Designing a minibinder against a Citrobacter freundii Dabb family protein

A glutamate on one helix of the target, a Dabb family protein from Citrobacter freundii, meets three side chains of the 94-residue starting binder, one through a salt bridge. All structures here are computed, and every effect on binding is a prediction that no experiment has tested.

Target sequence: MIRHIVFLSLRKEISKRSVECLMRYFEYVANNVEGCMGFEWGENICNEDVRAGYTHCVVISFRSLIAKETYLILDEHQKLSARLRMAASDIAVADIDVSNVI

Starting binder: SIPRLRRRLERFNREVARAQREGIVSGSPVAVQRGVSRRFENITDAYEAGEMSEALALTALTVLADYMRILREAIERARATGNPDDANYGWLLA

Backbone model:
């Protein structure tokens, strides 16, 4: 299982409603992949000193590397990427293999 | 072809490394270049292990080639203007 983790620094101008709309679209794109096992997002509640300016996090669980790569090549993913480019001042991505997590 | 795309990746990595040494790029463009390289390796490893079809692998590597083109164009603009590029390109990988 692959966890595709996206940290976002969303711009201050973006309303709460626009954040929710963005996250619903993000989820919609992820769910177009058969191997998508879950979609989670939330605000970063860490102390400002340690969160490195990231305001939100998205976690998509994929059954396999194949499912994740299928997600990344979707036409809808290109549209999502454009929306993220406009909404976020910084984006960091991590992919982890959780097959051996205790 | 996958060998042709690998040669493109190798040239791209050298180009980004040179641009970084010259102060043309820093931050996000370099981080994204590292992410492109890692994904290229993961895709080719999965293909060679029989875990990914050639069609899916070629499509995915072609998307990475488009990312390389976008970043090379950013490097060329930074050179032409003399303004280093540290814009965020993480949206390519999200």

That glutamate is Glu69. The binder's second and third helices lie against the target's stretch from Ile66 to Ile73, while its C-terminal loop reaches a helix carrying Ser81 and Arg85 and the neighboring strands. Substitutions always refer to the binder, and each variant is built on and compared with the best design so far.

What does G90R do in the terminal loop? The binder's Gly90 only grazes the target's Ile91 and Val93. The substitution is predicted to weaken binding. The variant has no reliable pose, so its contacts are unknown, but the loop may need glycine's small size or backbone freedom.

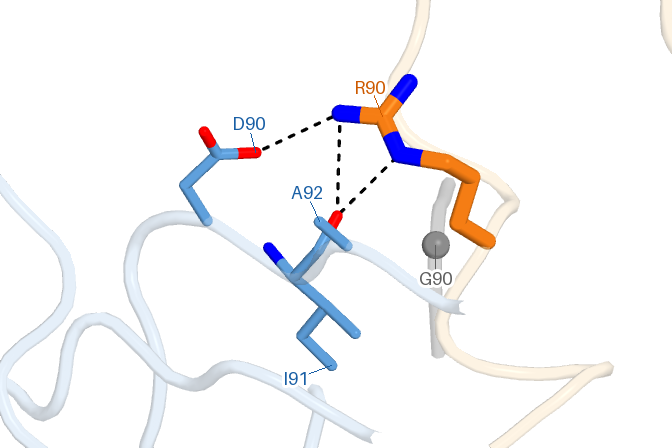
G90R near the target's Asp90, Ile91 and Ala92, with the old side chain gray, the new one orange and target residues blue. The close-ups each come from a single predicted structure, whose polar contacts are dashed; the description keeps to bonds found in a majority of the models.

How do L56M, A60P and L92D fare together? In the third helix, Leu56 brushes the target's Ile66, Thr70 and Ile73, and Ala60 brushes Glu69 and Ile73; the loop's Leu92 just reaches the target's His77. Predicted binding weakens greatly, and no dependable pose emerges. Proline inside a helix is a plausible cause, though this variant cannot separate the three changes.

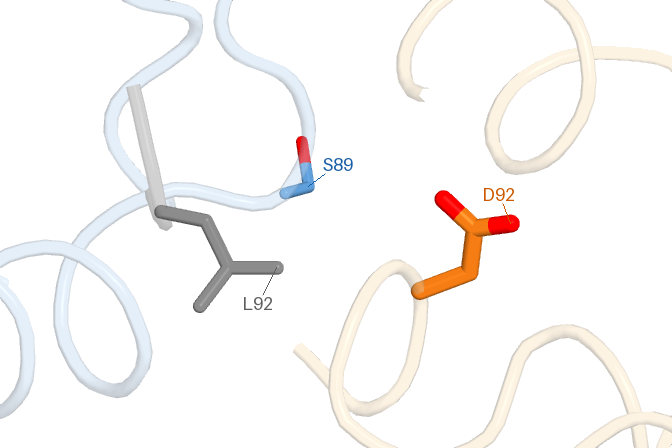
L92D near the target's Ser89, with the variant overlaid on the earlier design's pose.

What happens with I43F, G90Q and L93M? Ile43, in the second helix, rests against the target's Glu69. Gly90 lies lightly against the target's Ile91 and Val93, and Leu93 against His4, Leu72 and Val93. The set is predicted to weaken binding, with the binder's placement uncertain. Losing Gly90 again could explain this, but the other substitutions may contribute.

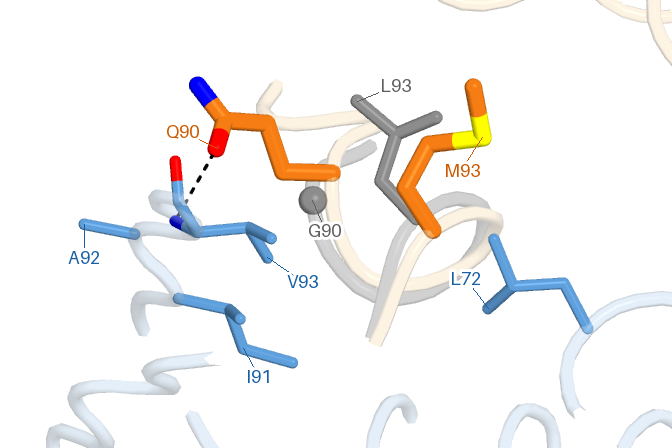
L93M and G90Q beside the target's Leu72, Ile91, Ala92 and Val93.

How does M52R affect the loop between the second and third helices? Met52 sits against the target's Ile66 and Glu69. Binding is predicted to be much weaker. No trustworthy pose shows whether arginine reaches the glutamate; perhaps a charged group is a poor replacement for methionine's nonpolar cover over Ile66.

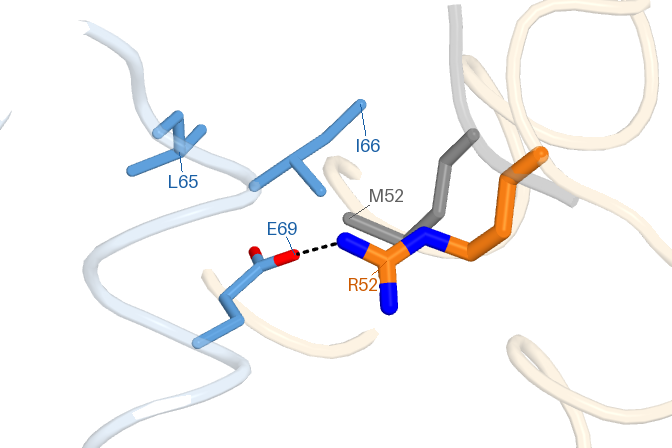
M52R beside the target's Leu65, Ile66 and Glu69.

What does A60P do alone? Ala60 makes only glancing contact with the target's Glu69 and Ile73. This substitution is predicted to weaken binding sharply, leaving no settled pose. Proline lacks the backbone hydrogen that a helix uses for bonding, so it probably distorts the third helix. It could by itself account for the earlier loss alongside L56M and L92D.

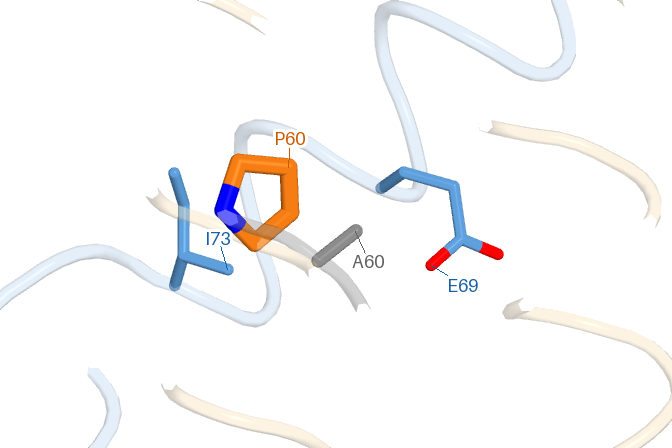
A60P beside the target's Glu69 and Ile73.

What comes of combining I43R, L92Y and A94V? Ile43 leans on the target's Glu69, and Leu92 skims His77. Ala94, the binder's last residue, lies against the target's Val6 and hydrogen-bonds through its backbone to His4 and Tyr71. Predicted binding falls steeply, and the complex cannot be placed with confidence. Branched valine may crowd the terminus, although none of the changes is isolated.

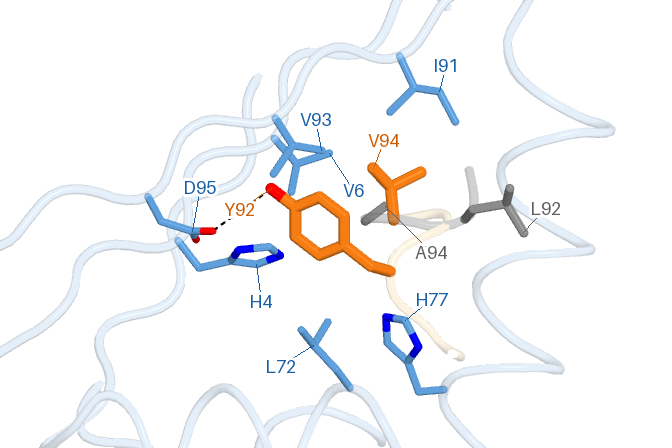
A94V and L92Y among the target's His4, Val6, Leu72, His77, Ile91, Val93 and Asp95.

How does the binder respond to L56E, A60K and N88D? Leu56 and Ala60 lightly touch the target's helix around Ile73, while the loop's Asn88 contacts and hydrogen-bonds to the target's Asp90. The combination is predicted to weaken binding greatly and yields no reliable pose. Two new charges facing nonpolar Ile73 might be costly, but the blame cannot be assigned.

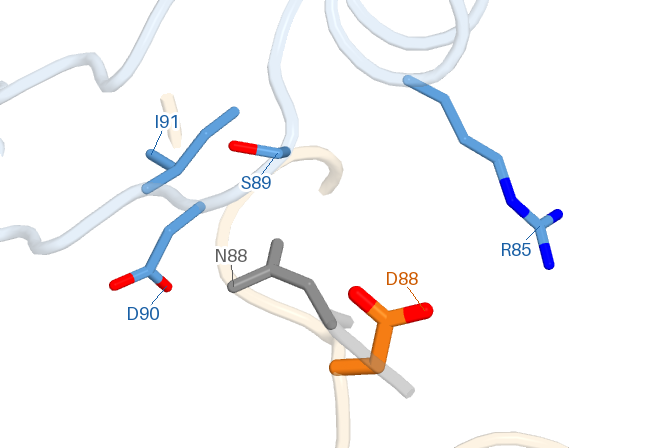
N88D near the target's Arg85, Ser89, Asp90 and Ile91.

What is the effect of W91E? The binder's Trp91 lies against the target's Ser81 and Arg85, with a backbone hydrogen bond to Ser81. The substitution is predicted to weaken binding. Glutamate keeps those contacts, reaches Leu84 and forms a salt bridge with Arg85. Elsewhere, the binder's Arg39 settles against Glu69 and its Thr59 leaves Ile73. An exposed charge pair apparently does not repay the loss of a broad aromatic surface.

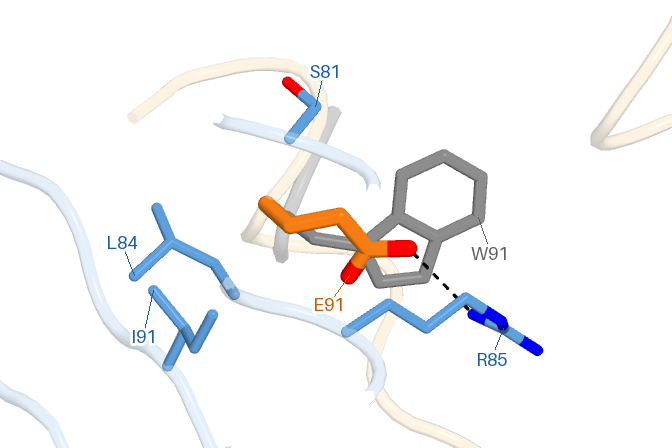
W91E beside the target's Ser81, Leu84, Arg85 and Ile91.

Does E51W change anything? Glu51, in the loop between helices, scarcely reaches the target's Ile66. Predicted binding weakens. Tryptophan makes the same marginal contact, so the interface offers no clear explanation.

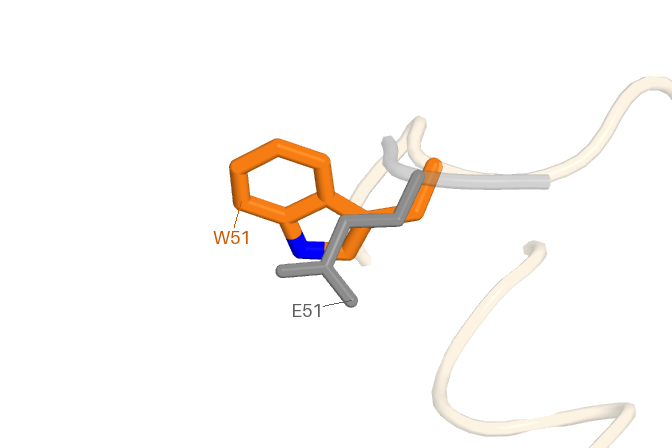
E51W, with no target residue close enough to be drawn.

How does A94Q affect the end of the chain? Ala94 holds the backbone hydrogen bonds to the target's His4 and Tyr71 and rests on Val6. A large loss of binding is predicted, with no dependable pose. As with valine, the larger side chain may not fit where the terminus normally sits.

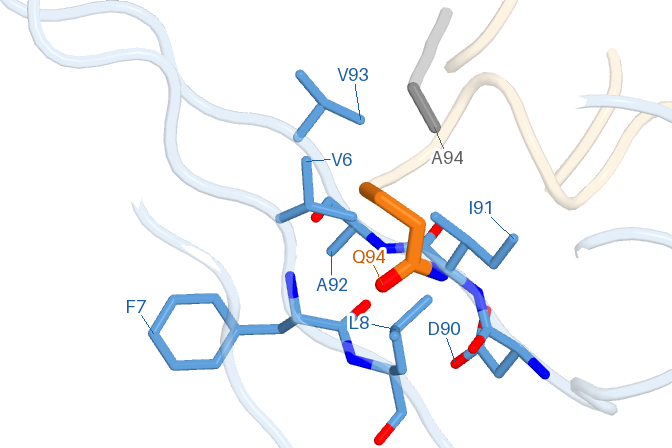
A94Q near the target's Val6 to Leu8 and Asp90 to Val93, with the variant overlaid on the earlier design's pose.

What does N88D do by itself? Asn88 touches the target's Asp90 and hydrogen-bonds to it. The substitution is predicted to strengthen binding, and this variant becomes the best design so far. Aspartate contacts the target's Ser89 and Asp90 and accepts a hydrogen bond from the backbone of Ile91, while the binder's Trp91 gains contact with Leu84. The new bond seems to outweigh the like charge of Asp90 nearby. The earlier loss with L56E and A60K therefore probably came from those helix changes.

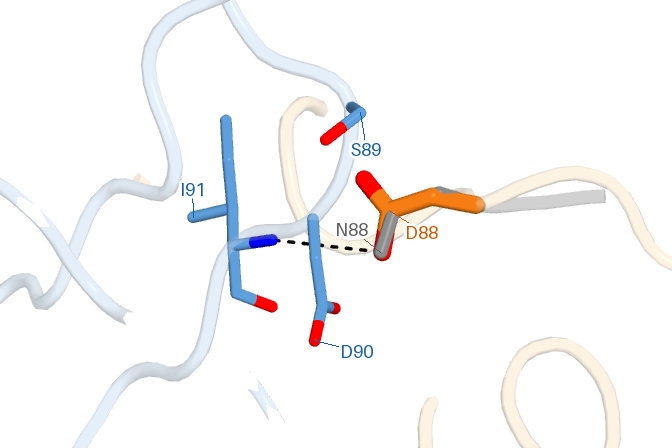
N88D beside the target's Ser89, Asp90 and Ile91.

Does P29L matter, given that Pro29 in the second helix has no lasting contact with the target? It is predicted to strengthen binding and is carried forward with N88D. Leucine makes no lasting contact either, and the binder's Asp88 and Trp91 lose touch with Ser89 and Leu84, respectively. Contacts do not explain the gain; leucine may simply favor the binder's helical fold.

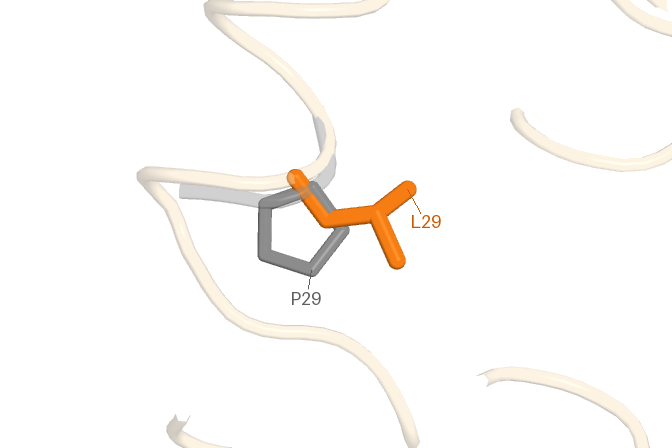
P29L, with no target residue near enough to be drawn.

What follows from L92G? Leu92 only skims the target's His77. The substitution is predicted to weaken binding markedly. Glycine still grazes His77, but the binder's Leu56 loses its hold on Ile73 and its Leu93 on Val93. Leucine may help shape the loop, which glycine would leave more flexible.

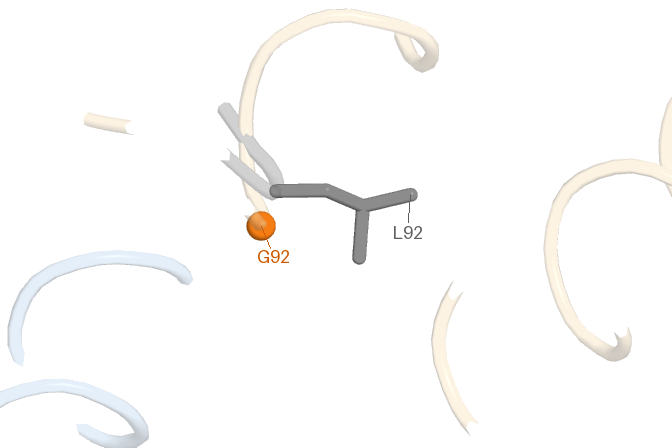
L92G, with no target residue within drawing range.

How do R39S, L56F and W91Y work together? Arg39, in the second helix, forms a salt bridge with the target's Glu69 and lies against Leu72. Leu56 now rests on the target's Ile66 and Ile73, and Trp91 on Ser81 and Arg85. The set is predicted to strengthen binding, and all three are kept.

Ser39 hydrogen-bonds to the target's Glu69, Phe56 covers Thr70 and Ile73, and Tyr91 retains tryptophan's contacts while adding Leu84. The binder's Asn42 now touches and hydrogen-bonds to Glu69, and its Ala46 meets Ile66, while contacts from Met52 to Glu69, Thr59 to Ile73 and Leu93 to Val93 disappear. A shorter side chain at 39 may let the second helix sit closer, but no substitution can be credited alone.

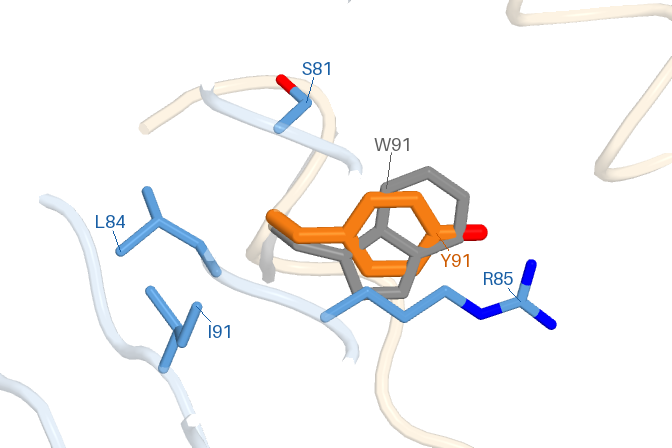
W91Y beside the target's Ser81, Leu84, Arg85 and Ile91.

What about I43F, Y67K and L92I? Ile43 now only brushes the target's Glu69, the third helix's Tyr67 hydrogen-bonds to the backbone of Leu72, and Leu92 grazes His77 and Ser81. Predicted binding strengthens, making this the best design so far. Phe43 lies across Glu69 and Ile73, while Lys67 and Ile92 preserve their predecessors' contacts. The binder's Met52 gains contact with Ile66 as Glu51 loses it, and Phe56 leaves Thr70. Fuller cover of Ile73 is a plausible, unisolated cause. I43F also appeared in a weaker variant with G90Q and L93M, so its companions or the surrounding design evidently matter.

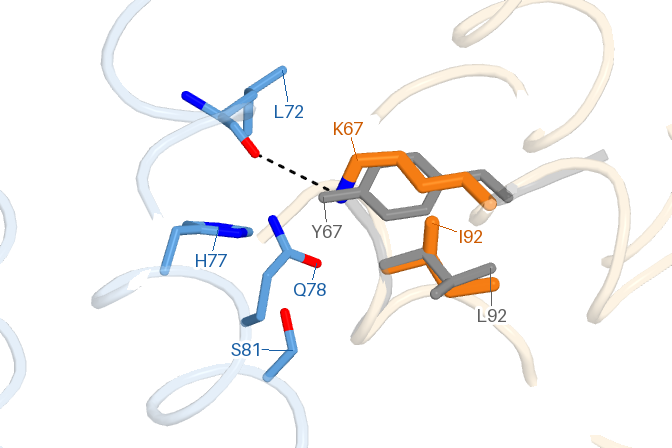
Y67K and L92I near the target's Leu72, His77, Gln78 and Ser81.

What does A94W do at the terminus? Ala94 still rests on the target's Val6 and bonds to His4 and Tyr71. Binding is predicted to weaken greatly. Tryptophan keeps both backbone bonds and adds one to His77, but trades Val6 for the target's Ser81, Leu84, Arg85, Ile91 and Val93. The binder's Phe43 gains Ile66, while Asp88 loses both its contact with Asp90 and its bond to the Ile91 backbone. The bulky ring appears to displace the loop, consistent with the losses in the valine and glutamine variants.

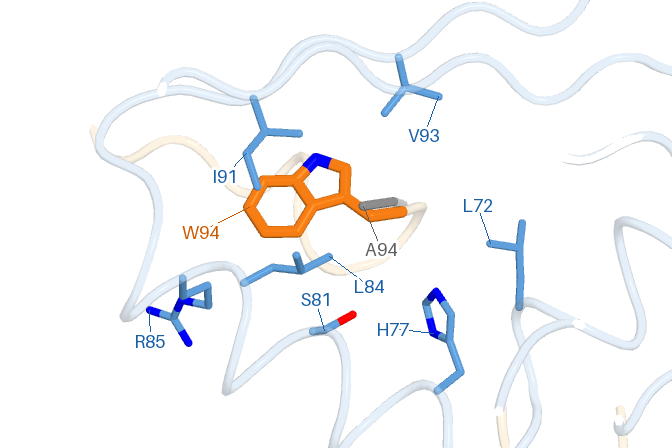
A94W among the target's Leu72, His77, Ser81, Leu84, Arg85, Ile91 and Val93.

How do F56Y, Y91I and I92M fare? Phe56 covers the target's Ile73, Tyr91 lies against Ser81 and Arg85 with a backbone bond to Ser81, and Ile92 brushes His77 and Ser81. The combination is predicted to weaken binding substantially. Tyr56 shifts to Ile66. The new isoleucine keeps tyrosine's contacts and adds the target's Leu84 and Ile91, while Met92 also grazes Leu72. The binder's Ala60 and Leu64 leave Ile73, and Lys67 loses its bond to Leu72. The third helix seems to pull away, though the responsible substitution is uncertain.

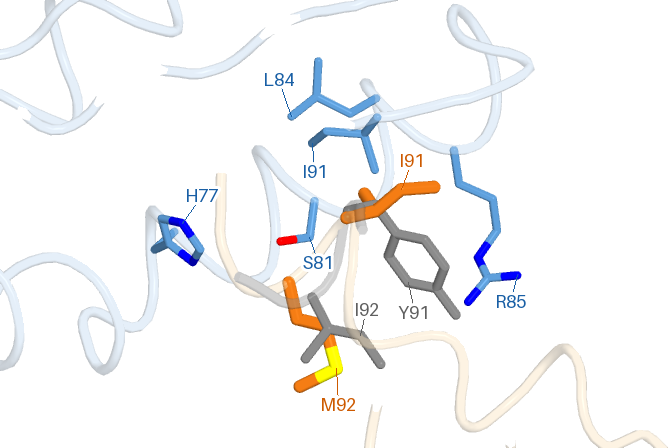
Y91I and I92M near the target's His77, Ser81, Leu84, Arg85 and Ile91.

The best design overall carries P29L, R39S, I43F, L56F, Y67K, N88D, W91Y and L92I. It has a confidently modeled interface and is predicted to bind much more strongly than the starting binder.

Final binder: SIPRLRRRLERFNREVARAQREGIVSGSLVAVQRGVSRSFENFTDAYEAGEMSEAFALTALTVLADKMRILREAIERARATGNPDDADYGYILA

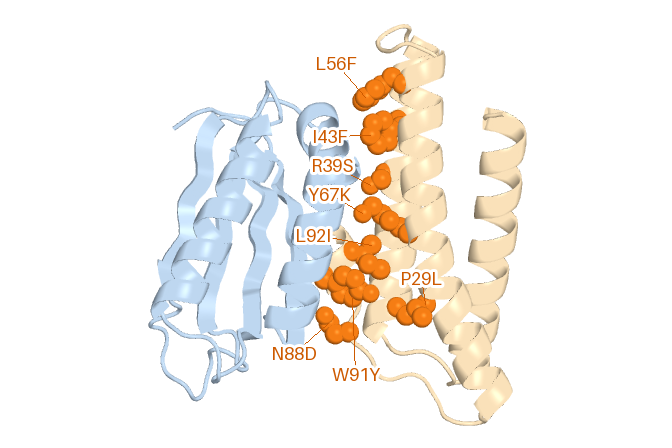
The whole final complex, with the target pale blue, the binder pale orange and side chains that differ from the start as orange spheres.

The predictions favor a nonpolar cluster around the target's Ile73, supplied by the binder's Phe43, Phe56, Ala60, Val63 and Leu64, with Ala46 and Met52 covering Ile66. The target's Glu69 is served by neutral hydrogen-bond partners, Ser39 and Asn42, and the backbone of its Leu72 by Lys67. Several of these choices arrived in groups, so their individual worth is uncertain.

In the binder's terminal loop, the predictions favor aspartate at 88 to meet the target's Ile91 backbone, glycine at 90, an aromatic ring at 91 against Ser81 and Arg85, and leucine or isoleucine at 92. Position 94 does best as a small alanine, resting on Val6 with its backbone bonded to His4 and Tyr71. Away from the interface, leucine is preferred to proline at 29. The changes to avoid are proline at 60, tryptophan at 51, arginine at 52, glutamate at 91, glycine at 92, larger residues at 90 or 94, and probably charges at 56 and 60 facing Ile73.